Side-chain variants of a nanobody designed against a bacterial DUF3052 domain-containing protein

The starting design is a 122-residue nanobody (VHH) that sits against a bacterial DUF3052 domain-containing protein, mainly through its CDR2 and CDR3 loops. All structures and effects on binding described here are computed estimates, not measurements.

Target sequence: MTSGYSGTPLAKKLGYKPAMRAAVLGAPNDYKNWLEPLPDGVEFGVDDPELVHIFATERAVLETAMTHWRGALRSDGMVWVSWPKKASKVPTDITEDVIREVCLPLGFVDVKVCAVSNVWSGLKLVVRKELR

Starting design: DVQLVESGGGLVQPGGSLRLSCAASGFTFSDYDVGWFRQAPGKEREFIGAIIIIGNLPWYAYSEKGRFTISRDNSKNTLYLQMNSLRPEDTAVYYCAAAEGFQFSGESIDYWGQGTLVTVSS

Modelled complex:
């Protein structure tokens, strides 16, 4: 499935690579369908993920999850945070600015935004270079 | 051996309430994220919500909109789902699930219960 602003497949936009180890928290049921074509050998639910994707509608959930991953994520790993678009009318207390308020003090930096689906936006975060 | 055993399912009228329980054994219950999925006839299993081990913070799928409440009692190794204002579309088999922390998604579930049927019909 192609989604977002560029026509590039979603899995490529998110940075999925062959044999990549991934962790996913709270993903909608269609998530794996959105990722097709997925690079060969990507594994979900395994130790030492290189890519973490968190779907959140409540700030407290985001704070808890990002605090955990700041401690557990490899210094060269990435975290995508997805939250509902305003147009979706899904109730949320999360905005792009809220994600920065939560994540930047933990030592992350935001590097990229994309649409994940009709409902969900995504913001890519990595650990700041000087903390690696 | 690990067991997750759901109970409390049954027939309920639209607008009614139902409380499901999930009794856990064979693992250290407090070390896991625990939560609920459901599977309606002819559909894929869908996430309802979970409780993350750190902080015991409940977390719900966006589609639930406040009708369901998840709670856990670690002294009884039991997870609960309180369902209010039930609708016919809530008819499904409800599954208890457990996973290592912060990876609670259908792809990462370590243990599944057998399911309990909830039917919402007049």
């Amino acid at each position: 499935m192609t989604s977002g602003y560029s026509g590039t497949p979603l899995a490529k936009k998110l940075g999925y690579k062959p044999a990549m180890r991934a962790a996913v928290l709270g993903a909608p049921n269609d998530y794996k369908n959105w990722l097709e074509p997925l690079p060969d050998g990507v594994e979900f639910g395994v130790d030492d993920p290189e890519l973490v994707h968190i779907f959140a509608t409540e700030r407290a959930v985001l704070e808890t999850a990002m605090t955990h991953w700041r401690g557990a994520l490899r210094s060269d790993g990435m975290v995508w945070v997805s939250w509902p678009k305003k147009a979706s009318k899904v109730p949320t207390d999360i905005t792009e600015d809220v994600i920065r308020e939560v994540c930047l003090p933990l030592g992350f930096v935001d590097v990229k935004v994309c649409a994940v689906s009709n409902v969900w936006s995504g913001l890519k975060l990595v650990v700041r270079k000087e903390l690696r | 051996d690990v067991q997750l055993v759901e109970s409390g399912g049954g027939l309920v009228q639209p607008g009614g309430s139902l409380r499901l329980s999930c009794a856990a054994s064979g693992f250290t219950f407090s070390d896991y994220d625990v939560g609920w999925f459901r599977q309606a006839p002819g559909k894929e299993r869908e996430f309802i919500g979970a409780i993350i081990i750190i902080g015991n913070l409940p977390w719900y799928a966006y589609s639930e909109k406040g009708r369901f409440t998840i709670s856990r009692d670690n002294s009884k190794n039991t997870l609960y789902l309180q369902m209010n204002s039930l609708r016919p579309e809530d008819t499904a088999v409800y599954y208890c699930a457990a996973a290592e922390g912060f990876q609670f998604s259908g792809e990462s579930i370590d243990y599944w219960g057998q399911g309990t049927l909830v039917t919402v019909s007049s």

Numbering is sequential along each chain, not by an antibody scheme. Binder CDR3 reaches from a target helix bearing Thr64, Ala65, His68 and Trp69, across the strand at Ala23 and Val24, to Lys32 and Phe44. CDR2 lies against target Leu25, Gly26, Ala60 and Val61, and framework Tyr62 meets target Val90 and Trp120. Each variant edits the binder and is compared with the template, the best design at that point.

Trp59Gly changes a CDR2 residue that rests on target Leu25, Gly26 and Val61. The edit is predicted to leave the binder holding the target less tightly. No reliable placement emerges for the variant, but glycine presumably leaves this patch uncovered and loosens the backbone. Trp59 stays.

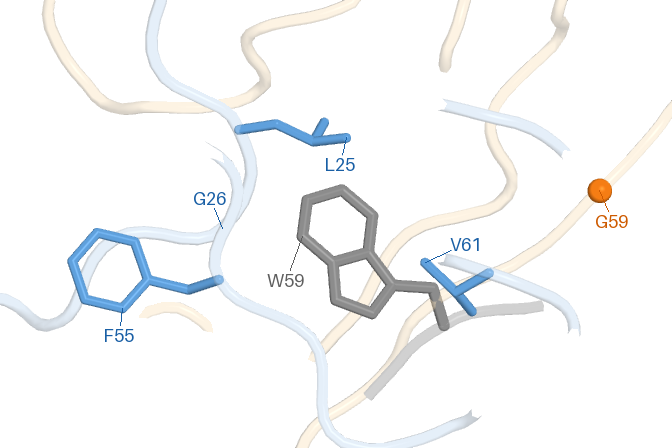
Trp59Gly is overlaid on the template pose near target Leu25, Gly26 and Val61, with the old side chain gray, the new residue orange and the target blue. Throughout, dashed lines are the polar contacts of just the one model drawn; only those that persist from model to model count as bonds in the text.

Phe102Thr replaces the CDR3 ring that lies along target Thr64, Ala65, His68 and Trp69. For this variant, binding is expected to be weaker than the template's. Its position on the target is uncertain. A short, branched side chain probably cannot span the same stretch of helix, and Phe102 is retained.

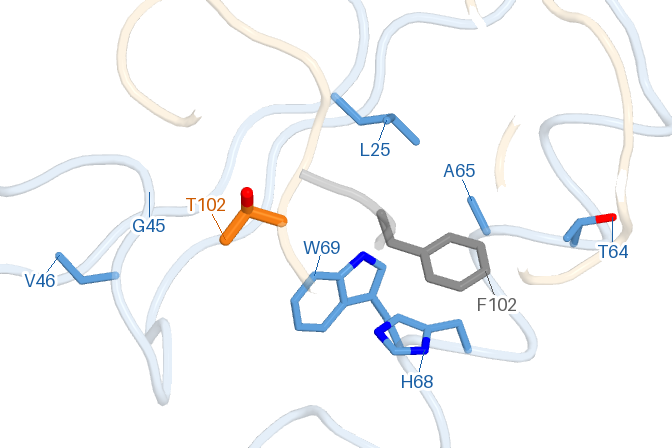
Phe102Thr is overlaid on the template pose beside target Thr64, Ala65, His68 and Trp69.

Gln103Leu alters the next binder residue, which contacts target Ala23 and Trp69. In silico, this looks like a downgrade, and the edit is dropped. The complex is too uncertain to assign new contacts. Leucine is branched and lacks the polar amide, and either difference may suit this site poorly.

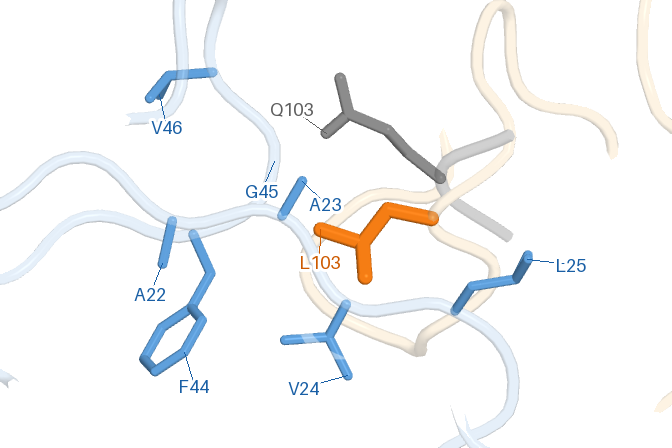
Gln103Leu is overlaid on the template pose near target Ala23, Val24 and Leu25.

Glu107Gly removes a CDR3 side chain that leans on target Lys32 and Phe44. The edit is predicted to disfavor binding, so Glu107 remains. No dependable pose results. The likely costs are lost packing, a more flexible loop and the loss of a negative charge beside the lysine.

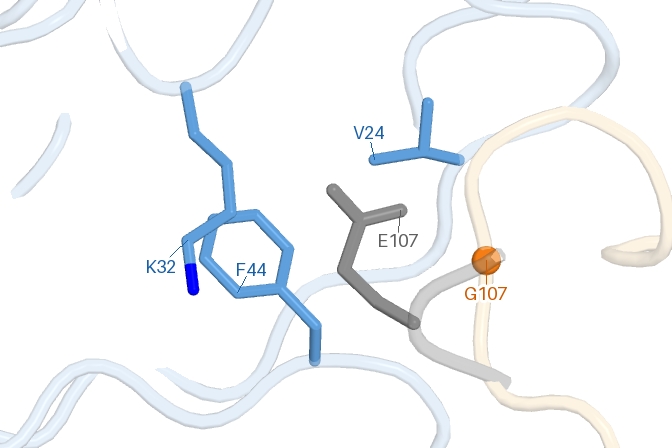
Glu107Gly is overlaid on the template pose with target Val24, Lys32 and Phe44.

Ser108Leu enlarges a CDR3 residue that only grazes target Gly45. According to the structural model, the edit decreases binding. The variant cannot be placed with confidence, and so marginal a contact does little to explain the loss, though leucine may simply lack room. Ser108 stays.

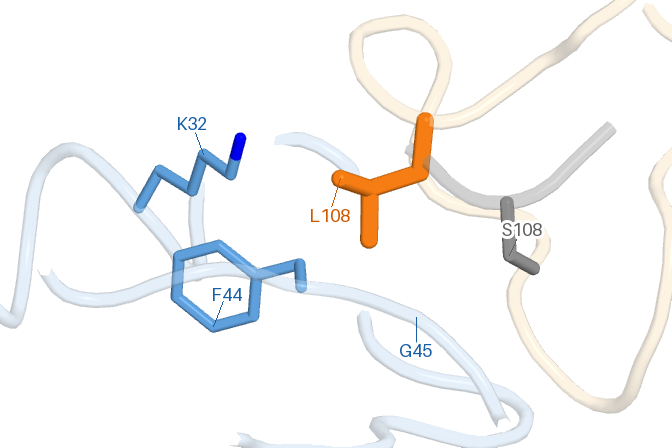
Ser108Leu is shown with target Lys32, Phe44 and Gly45.

Phe102Gln puts an amide in place of the ring against target Thr64, Ala65, His68 and Trp69. Introduced into this binder, it is a predicted setback and is not kept. Its contacts are unresolved, but glutamine, like threonine, probably cannot reproduce the fit of the flat, nonpolar phenyl ring.

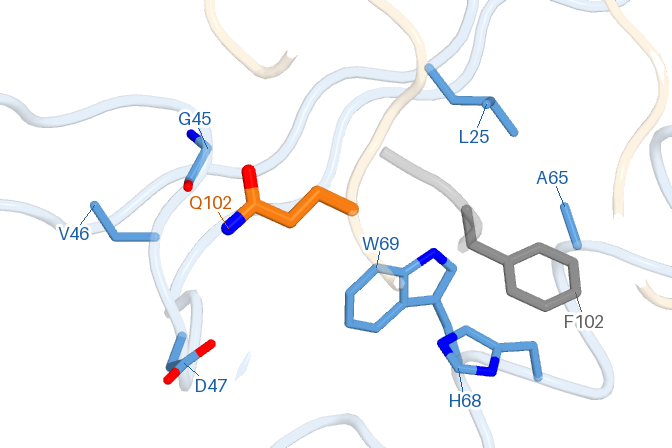
Phe102Gln is overlaid on the template pose beside target Ala65, His68 and Trp69.

Gln103His places a ring where glutamine meets target Ala23 and Trp69. The modelled binder probably holds the target less tightly, so Gln103 stays. There is no trustworthy pose to inspect. With both leucine and the polar histidine falling short, the site may prefer glutamine's slender, flexible shape.

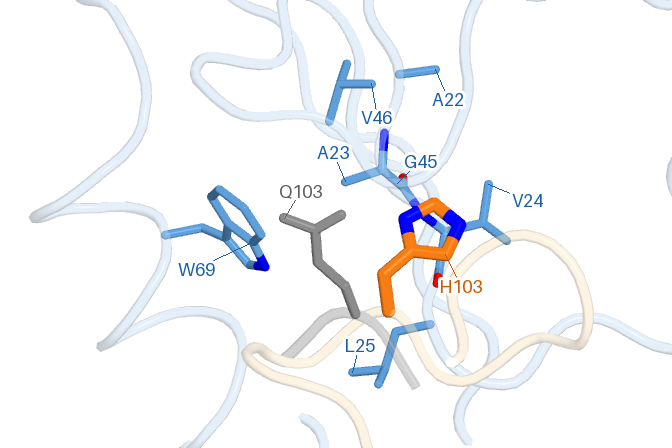
Gln103His is overlaid on the template pose near target Ala23, Val24 and Trp69.

Ser105Tyr changes a small CDR3 residue that touches only target Val24. Binding is expected to be stronger than the template's. Tyrosine keeps that contact and also reaches target Ala27, Tyr31 and Phe44, apparently filling a largely nonpolar recess that serine leaves open. This variant becomes the template.

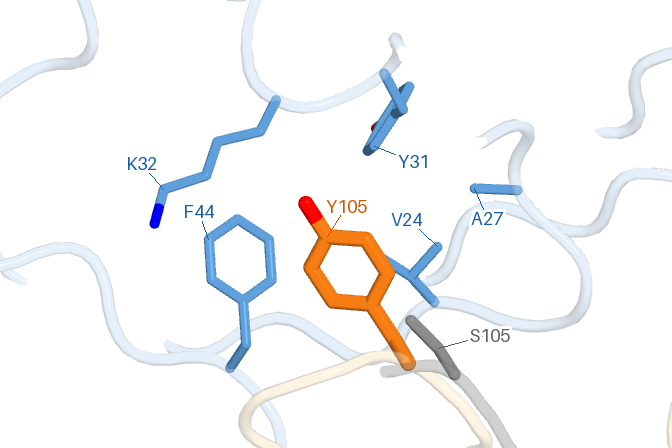
Ser105Tyr is shown with target Val24, Ala27, Tyr31 and Phe44.

Tyr105Arg swaps that ring, set among target Val24, Ala27, Tyr31 and Phe44, for a long, charged side chain. In silico, this looks like a large downgrade, with no reliable pose. Size alone seems insufficient, and a positive charge probably suits neither the nonpolar recess nor nearby target Lys32. Tyr105 is retained.

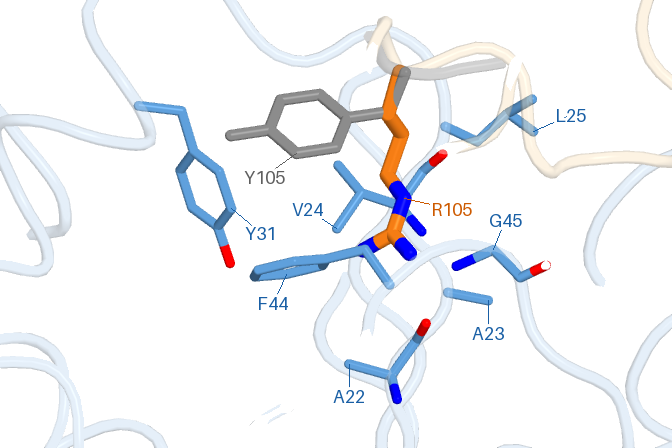
Tyr105Arg is overlaid on the template pose near target Val24, Tyr31 and Phe44.

Phe104Leu edits a CDR3 residue whose backbone, in this template, hydrogen-bonds to the backbone of target Val24. The edit is predicted to disfavor binding strongly and is discarded. The variant has no clear placement, and the hydrogen bond does not explain the loss, since leucine has the same backbone groups. The ring may help hold CDR3 in shape.

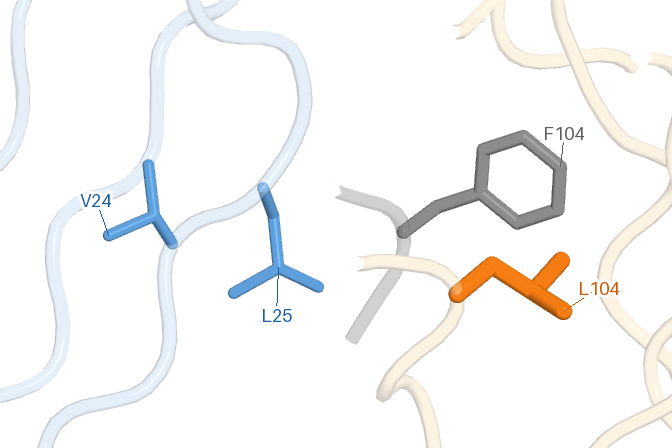
Phe104Leu is shown with target Val24 and Leu25.

Pro58Tyr replaces a CDR2 proline that just brushes target Val61. According to the model, binding decreases sharply, so Pro58 stays. New contacts cannot be assigned. Proline's rigid backbone may position its neighbors, binder Leu57 and Trp59, or tyrosine may be too bulky here.

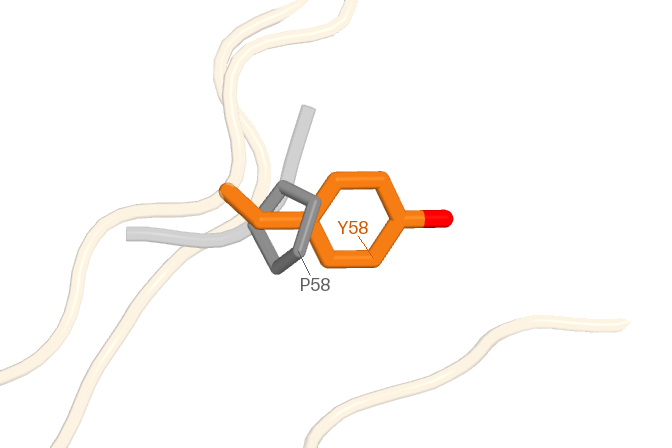
Pro58Tyr is overlaid on the template pose, with no target residue close enough to be drawn.

Gly101Ala adds a methyl group to a CDR3 residue in glancing contact with target His68. In this binder it is a large predicted improvement. Ala101 still makes only that glancing contact, while binder Ser108 now settles against target Phe44. Local contacts do not account for the gain; alanine may restrict the loop to a favorable shape. The new template carries Ala101 and Tyr105.

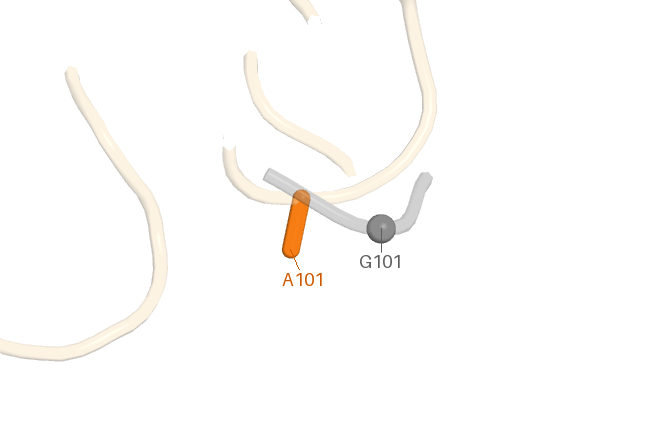
Gly101Ala is shown with no target residue close enough to be drawn.

Phe102Trp enlarges the ring lying against target Thr64, Ala65, His68 and Trp69. The edit is predicted to leave the binder less tightly bound. Tryptophan keeps these partners and adds target Leu25, and binder Ser108 gains a hydrogen bond to the backbone of target Gly45, so the contacts do not explain the result. The larger ring may strain a site that fits phenylalanine, and Phe102 remains.

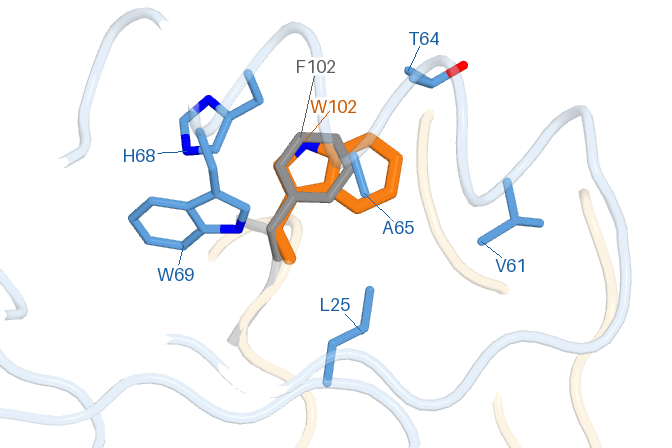
Phe102Trp is shown with target Leu25, Thr64, Ala65, His68 and Trp69.

Tyr105Arg is now made alongside Ala101, replacing the ring that still contacts target Val24, Ala27, Tyr31 and Phe44. Binding is expected to be much weaker than the template's. The pose is again uncertain, consistent with the same mismatch between a charge and a nonpolar site. Tyr105 stays.

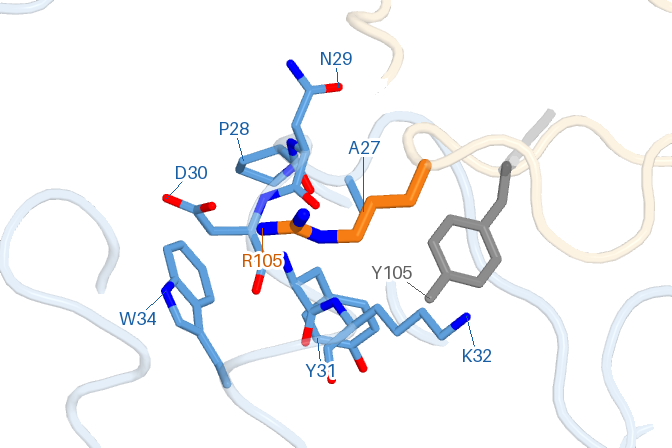
Tyr105Arg is overlaid on the template pose near target Ala27, Tyr31 and Lys32.

Trp59Tyr substitutes a smaller aromatic residue for the tryptophan, which in this template covers target Leu25, Gly26, Phe55, Ala56 and Val61. In silico, this looks like a large upgrade, and the edit is kept. Tyrosine still rests on target Leu25 and Gly26 and hydrogen-bonds to the backbones of Gly26 and Phe55. Elsewhere, binder Phe47 gains contact with target Gly26 and binder Ile52 with target Leu25, while binder Phe104 regains its backbone hydrogen bond with target Val24. Tyrosine probably preserves the cover that glycine loses, while adding polar anchoring and letting its neighbors approach.

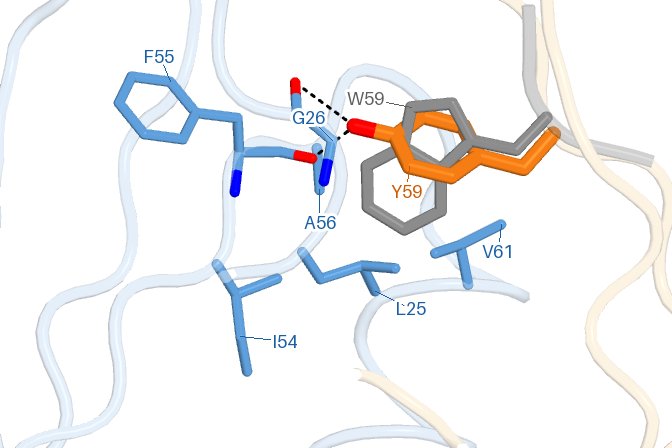
Trp59Tyr is shown with target Leu25, Gly26, Phe55, Ala56 and Val61.

The best design overall combines Trp59Tyr, Gly101Ala and Ser105Tyr. It is predicted to bind far better than the starting design, and its interface is modelled with confidence.

Final design: DVQLVESGGGLVQPGGSLRLSCAASGFTFSDYDVGWFRQAPGKEREFIGAIIIIGNLPYYAYSEKGRFTISRDNSKNTLYLQMNSLRPEDTAVYYCAAAEAFQFYGESIDYWGQGTLVTVSS

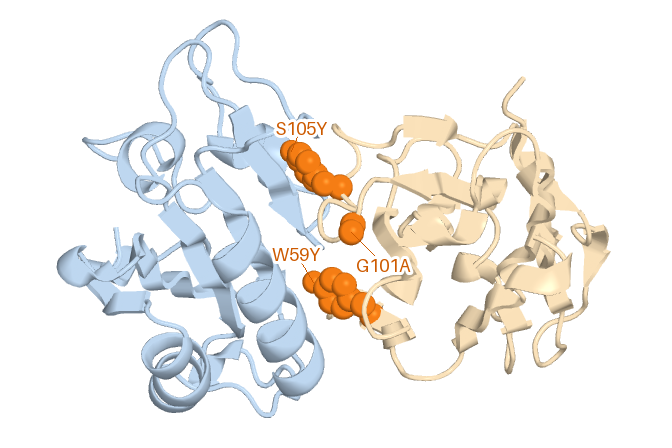
The final complex shows the target in pale blue and the binder in pale orange, with side chains that differ from the start as orange spheres.

In this complex, binder Glu107 forms a salt bridge with target Lys32, and the backbone of binder Phe104 pairs with target Val24 and Gly26. The framework adds hydrogen bonds to target Asn29 and Asn33. Binder Glu44 and Glu100 lie near like charges, target Asp30 and Asp47 respectively, but no variant tests their effect.

Against this target, the predictions favor aromatic side chains matched to their sites: binder Tyr59 for packing and hydrogen bonds to the target backbone, Phe102 along the helix, and Tyr105 in the nonpolar recess. They also favor Ala101, Pro58 and Phe104, possibly for loop shape, together with a slender Gln103, an acidic Glu107 and a small Ser108. They disfavor glycine at binder positions 59 and 107, arginine at 105, tyrosine at 58, histidine at 103, and leucine at 103, 104 or 108. At 102, both smaller polar residues and the larger tryptophan fare worse, which suggests that fit matters more than added contact.